Biochemist: The target is a STAS/SEC14 domain-containing protein from Pseudoalteromonas: MCIQSQFLPHGKYSLQIQNGIILIKARGAWNLEGKMSLMDELFSSIKLTNQKYFSMLVDVSEFELGTPDFQALGVIEKTKLIELGLRKTAYVNSVKRNSHIQQIASMQPHSSKYQWRIFNSYYAAQRWLADESLNNLFKLS

The starting nanobody, numbered sequentially, is: QVQLVESGGGLVQAGGSLRLSCAASGSILSKKHVGWYRQAPGKQRELVAAISKGDYTLYADSVKGRFTLSRDNAKNTVYLQMNSLKPEDTAVYYCNVISSGNYWGQGTQVTVSS

Here is the predicted structure of the unmutated complex.
């Protein structure tokens, strides 16, 4: 008999912080527990950076979809991140599959302080995040 | 086999306040992510507030600034303080441990009269 794990997070991730950019690679199918667990690590990591503004790069190439309640939390979570200083998110999808992109888009709030875009490579994403004309938006508050 | 019991609902005038409680047996809430949900007649159940096991809180835009989620680990209870209540807050409110398994209690009715 396998161990029952009714509270086990679904969804795998790695999280790194480099020069004010939070890099996440998300893999597999996700539930709300997994999203809340990533959120705990993400918010703790933001505190450790001691930075007023930050950007995210999220590799979703291996992301398979989240449950409906994962999706509903996504908007709420992103709004909170913007309040904490998130200004840009670059999503990287380096595979031909696009079925998950609609769910990712559904989780993005509208805000004049926040931009998000989808890229097919890390290089393009990193260039956009480093663009100085867009980076001046980080100084508006 | 987590037992979650919601309480604290009732009838209140618009602008009033209520405090909902989510008490657990069979599980330690301080080690869990907990969500408050509501379901109005004819609507889908929606997440209105969540508290992570790391004590970070999230709120739906419709309740932000009016509702406050807190945790009392000594009582193994999560509270939802609801202030400045509006008729559109009328719903049955449920708490749940956020996990792959979903167990819903009876909920507690909140009715806000205009």
């Amino acid at each position: 008999m396998c161990i029952q794990s009714q509270f086990l997070p679904h969804g795998k991730y790695s999280l790194q912080i480099q020069n004010g950019i939070i890099l996440i690679k998300a893999r597999g199918a996700w539930n709300l527990e997994g999203k809340m667990s990533l959120m705990d690590e993400l918010f703790s990591s933001i505190k450790l950076t001691n930075q007023k503004y930050f950007s995210m790069l999220v590799d979703v190439s291996e992301f398979e979809l989240g449950t409906p309640d994962f999706q509903a939390l996504g908007v709420i979570e992103k709004t909170k991140l913007i309040e904490l200083g998130l200004r840009k998110t670059a999503y990287v999808n380096s595979v031909k599959r696009n079925s998950h992109i609609q769910q990712i888009a559904s989780m993005q709030p509208h805000s004049s302080k926040y931009q998000w875009r989808i890229f097919n490579s890390y290089y393009a994403a990193q260039r956009w995040l480093a663009d100085e004309s867009l980076n001046n938006l980080f100084k508006l508050s | 086999q987590v037992q979650l019991v919601e309480s604290g609902g009732g009838l209140v005038q618009a602008g009033g306040s209520l405090r909902l409680s989510c008490a657990a047996s069979g599980s330690i809430l301080s080690k869990k992510h907990v969500g408050w949900y509501r379901q109005a007649p004819g609507k889908q159940r929606e997440l209105v507030a969540a508290i992570s096991k790391g004590d970070y809180t999230l709120y739906a835009d419709s309740v932000k600034g009016r509702f406050t989620l807190s945790r009392d680990n000594a009582k193994n209870t999560v509270y939802l303080q609801m202030n400045s209540l509006k008729p559109e807050d009328t719903a049955v409110y449920y708490c749940n441990v956020i996990s792959s398994g979903n167990y819903w209690g009876q909920g507690t009715q909140v009715t806000v009269s205009s």

Structural biologist: Every structure and effect on binding here is computed, not measured.

Biochemist: The binder's CDR3 residue Ile98 rests against target Leu32, Glu33 and Met36. Tell me plainly whether I98L helps or harms binding.

Structural biologist: Neither, by the prediction. Leucine keeps target Leu32 and Met36 and meets Glu33 through a backbone hydrogen bond, apparently an even trade. The starting design remains the parent.

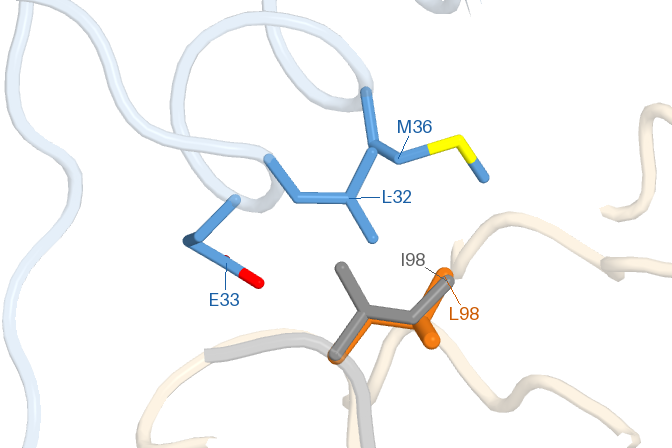
I98L beside target Leu32, Glu33 and Met36, with the old side chain gray, the new orange and target residues blue. These views use one predicted model apiece and draw its polar contacts as dashes; the description keeps to bonds found in a majority of the models.

Biochemist: Binder Lys53 grazes target Ser37 and Asp40, while Ser99 leans on target Phe7. K53R with S99G: good idea or bad?

Structural biologist: Neither; modelled binding holds steady. Arg53 forms a salt bridge with target Glu33 and a hydrogen bond to Ser37, but Gly99 only brushes Gln6, Phe7 and Glu33. Gain and loss may cancel, and the parent stays.

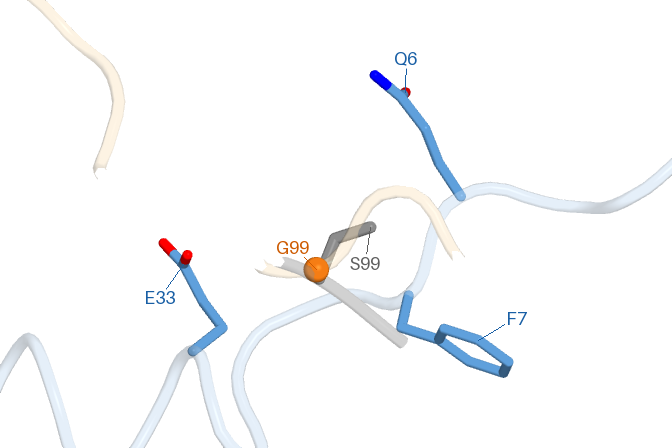
S99G near target Gln6, Phe7 and Glu33.

Biochemist: In CDR2, Gly54's backbone hydrogen-bonds to target Asp40. Is G54K a gain or a loss?

Structural biologist: A predicted gain, giving a new parent. Lys54 keeps that bond, lies against target Asp40 and hydrogen-bonds to Ser44, though binder Ser99 leaves target Phe7. A long, positive side chain probably suits this acidic stretch of helix.

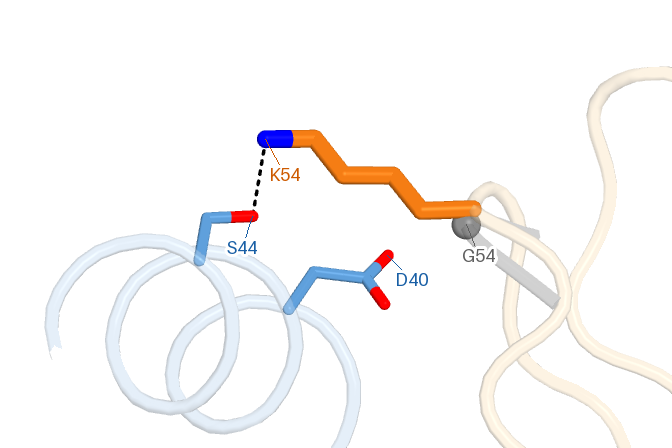
G54K with target Asp40 and Ser44.

Biochemist: His33, in CDR1, touches target Met36 and hydrogen-bonds to Ser37. Would H33R hurt?

Structural biologist: Yes, it's predicted to hurt badly, and is dropped. No reliable binding position emerges. Arginine may be too long for a site that fits the compact ring.

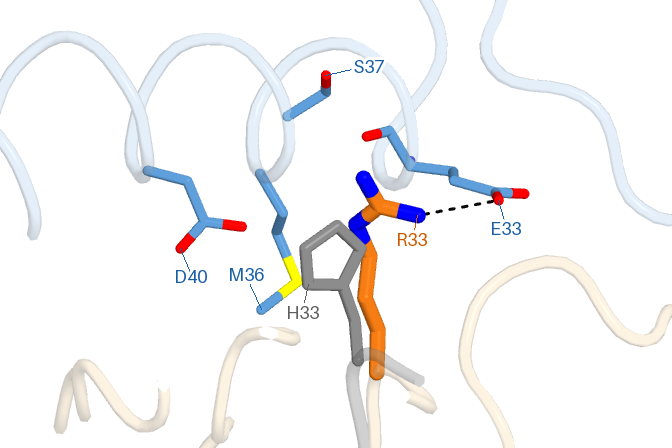
H33R near target Glu33, Met36, Ser37 and Asp40.

Biochemist: Binder Ser52 hydrogen-bonds to target Asp40. Does S52A hurt binding?

Structural biologist: Yes, severely in the model, which cannot place the binder with confidence. Alanine lacks only the hydroxyl, so that bond looks important. Serine stays.

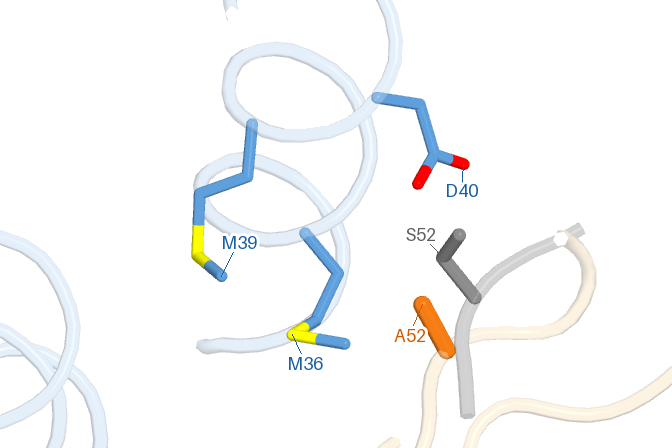
S52A near target Met36, Met39 and Asp40.

Biochemist: Binder Tyr59 skims target Ile76. Does Y59F help or harm?

Structural biologist: Neither, computationally, so it isn't kept. Phenylalanine skims the same residue, and binder Leu47 picks up target Leu73. The hydroxyl seems to matter little at this edge.

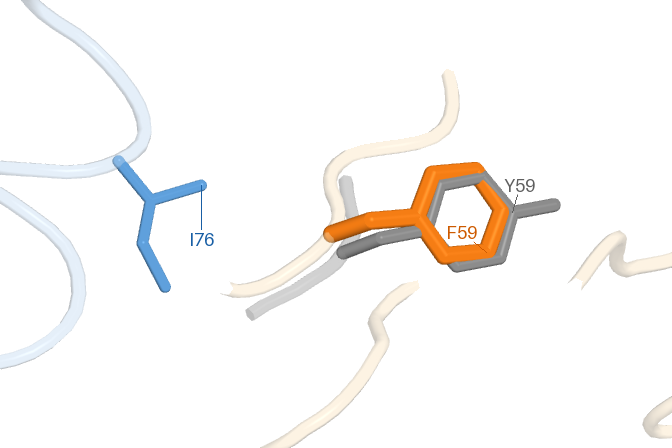
Y59F beside target Ile76.

Biochemist: Binder Lys54 and Tyr56 both contact target Asp40 and hydrogen-bond to Ser44; Tyr56 also meets Phe43. Is K54N with Y56F a good idea?

Structural biologist: A bad one; predicted binding drops, and the parent stands. Both still touch target Asp40, Asn54 with a hydrogen bond, and Phe56 meets Phe43 and Lys47. Losing both bonds to Ser44 and a positive charge may explain it, but neither replacement can be singled out.

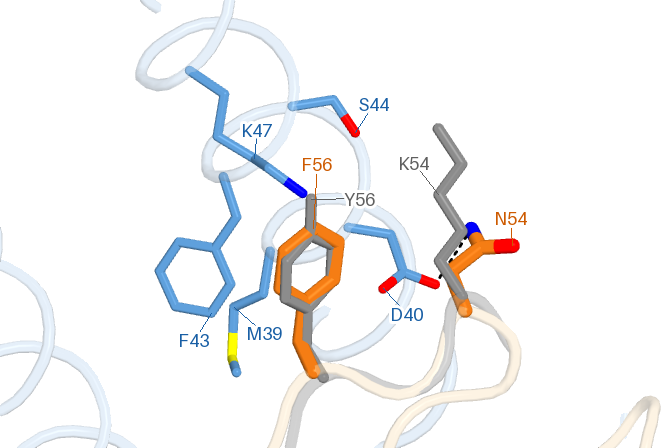
K54N and Y56F with target Met39, Asp40, Phe43, Ser44 and Lys47.

Biochemist: Back to Ser52 and its bond to target Asp40. Is S52H a gain or a loss?

Structural biologist: A heavy predicted loss, with no trustworthy complex, so it is discarded. Histidine can donate a hydrogen bond, but its ring is probably too bulky to do so here.

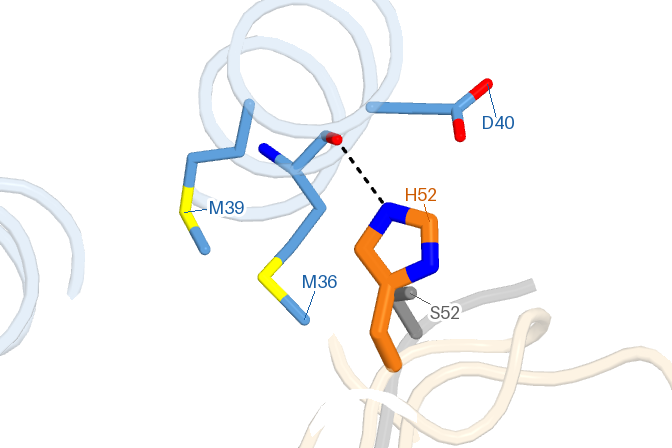
S52H near target Met36, Met39 and Asp40.

Biochemist: Binder Leu58 nestles among target Met39, Phe43, Leu73, Ile76, Glu77 and Lys80. Would L58Y hurt?

Structural biologist: No, the model shows no real effect. Tyrosine trades target Glu77 for Met36, while binder Tyr56 loses its bond to target Ser44. This largely hydrophobic patch seems to accept a ring without rewarding it. Leucine stays.

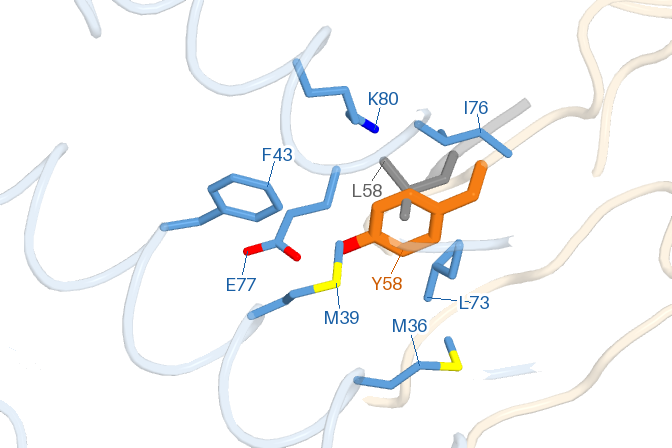
L58Y among target Met36, Met39, Phe43, Leu73, Ile76, Glu77 and Lys80.

Biochemist: With Ser52 bonded to target Asp40 and Leu58 in that patch, does S52D with L58M hurt?

Structural biologist: Yes, predicted binding falls sharply, with no dependable placement, so both are dropped. Asp52 would plausibly repel target Asp40, which fits the other results at this position, but methionine's share is unknown.

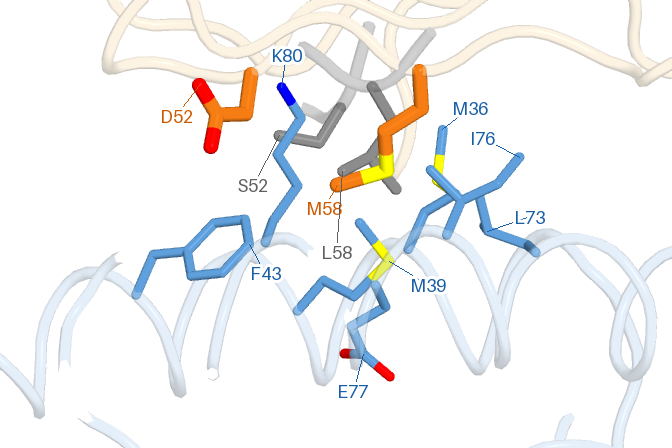
L58M and S52D with target Met36, Met39, Phe43, Leu73, Ile76, Glu77 and Lys80.

Biochemist: Gly101, in CDR3, only brushes target Phe7. Does G101E help or harm?

Structural biologist: It's predicted to help, and joins the parent. Glu101 makes no consistent target contact, although binder Ile98 now presses against target Glu33. The contacts don't really explain the gain; the loop may settle differently.

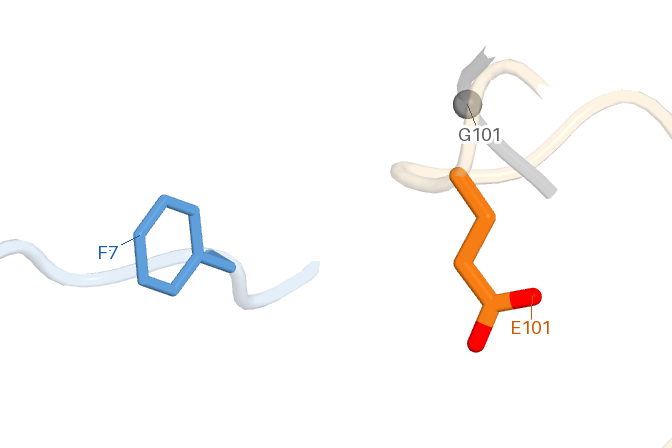
G101E near target Phe7.

Biochemist: His33 now touches target Glu33 and Met36 and bonds to Ser37. H33W: good idea or bad?

Structural biologist: Bad; computed binding drops steeply, and histidine stays. Tryptophan reaches target Met36, Met39, Asp40 and Phe43 and hydrogen-bonds to Asp40, but the binder shifts. Binder Thr57 gains target Lys80, and Ser100 gains target Phe7 and Glu33. Meanwhile Ala50 loses target Met36, Ser52 its bond to target Asp40, and Lys54 its packing there. The large ring probably pries CDR2 out of place.

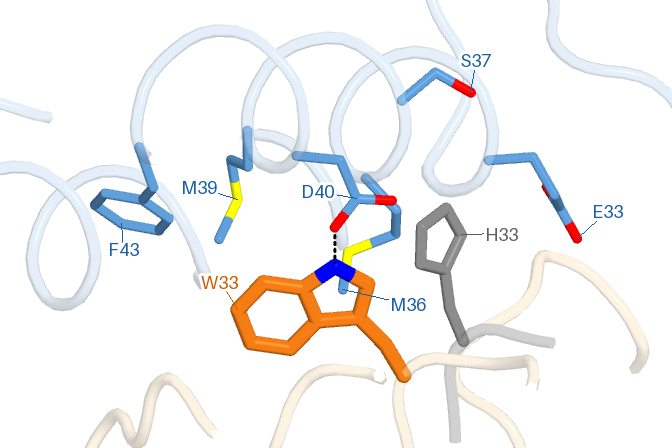
H33W with target Glu33, Met36, Ser37, Met39, Asp40 and Phe43.

Biochemist: Binder Ala50 sits against target Met36, and Ser100 grazes target Leu8 and Asn31. Is A50V with S100G a gain or a loss?

Structural biologist: A large predicted gain, and both enter the parent. Val50 spans target Met36 and Leu73, and binder Leu47 also meets Leu73. Gly100 lightly touches target Leu8, Asn31 and Glu33. Valine may fill a hydrophobic gap and glycine relax the loop, but their contributions can't be separated.

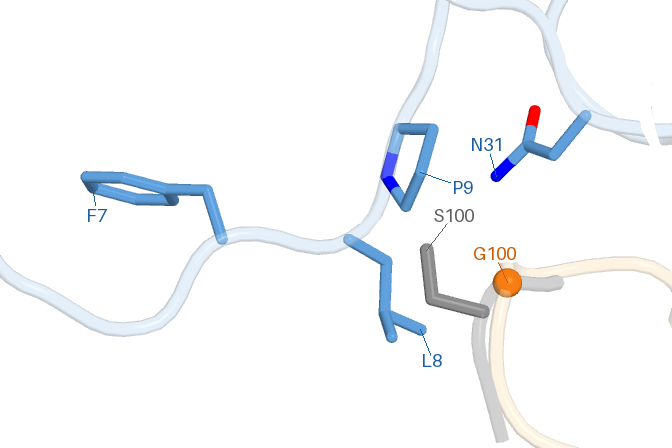
S100G near target Phe7, Leu8, Pro9 and Asn31.

Biochemist: In this parent, Ile98 lies against target Leu32, Glu33 and Met36. Would I98L hurt here?

Structural biologist: Yes, it's predicted to hurt, so isoleucine stays. Leucine keeps target Leu32 and Met36 but loses Glu33, without the earlier backbone bond, and binder Lys54 loses a salt bridge to target Glu41. A once-neutral replacement evidently depends on its surroundings.

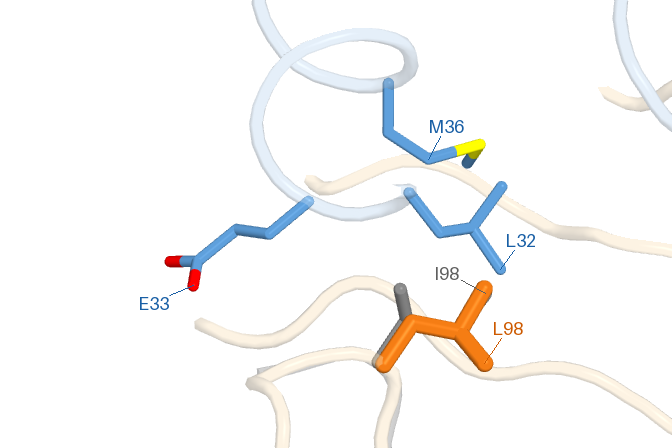
I98L beside target Leu32, Glu33 and Met36.

Biochemist: Binder Ser99 and Gly100 both skim target Glu33, and Gly100 also Leu8 and Asn31. Does S99Y with G100E hurt?

Structural biologist: Yes, modelled binding weakens, and neither is kept. Tyr99 settles against target Glu33, but Glu100 has no lasting contact. Charge repulsion from Glu33 or lost loop flexibility could be responsible, as could tyrosine's bulk.

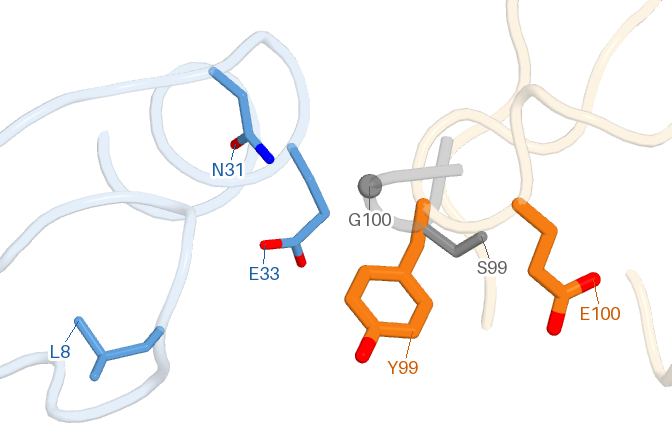
S99Y and G100E near target Leu8, Asn31 and Glu33.

Biochemist: Which design comes out best?

Structural biologist: The one carrying A50V, G54K, S100G and G101E. It has a confidently modelled interface and far better predicted binding than the start: QVQLVESGGGLVQAGGSLRLSCAASGSILSKKHVGWYRQAPGKQRELVAVISKKDYTLYADSVKGRFTLSRDNAKNTVYLQMNSLKPEDTAVYYCNVISGENYWGQGTQVTVSS

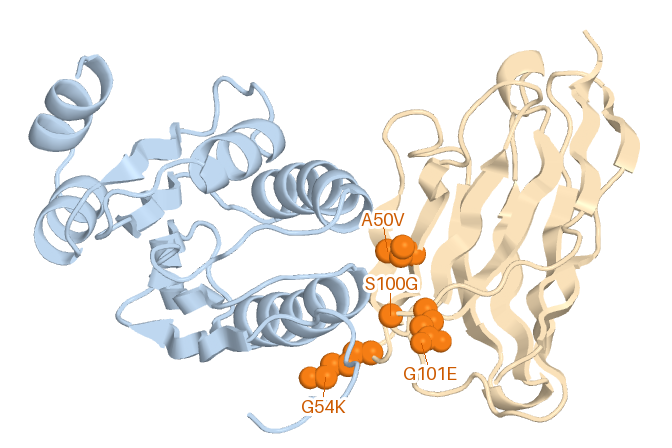
The final complex, with the target pale blue, the binder pale orange and changed side chains as orange spheres.

Biochemist: What does this target want from a binder?

Structural biologist: The predictions favor precise polar partners along the target helix from Leu32 to Ser44. Binder His33 bonds to target Ser37, and small Ser52 to target Asp40. Long, positive Lys54 reaches target Asp40, Glu41 and Ser44, while Tyr56 covers target Phe43 and offers Ser44 a hydroxyl.

Alongside, they favor modest hydrophobic side chains: binder Leu47 and Val50 at target Leu73, Val50 and Ile98 at target Met36, and Leu58 between the target helices, where tyrosine also fits. Binder Lys64 pairs with target Glu83, though no round tests it. In CDR3, the favored design has flexible Gly100 and Glu101, which ends up against target Leu8.

Above all, the predictions argue against larger residues at binder position 33 or replacing Ser52. They also disfavor removing both bonds to target Ser44, or enlarging binder positions 99 and 100 together. Extra contacts seem worth little if they displace the binder.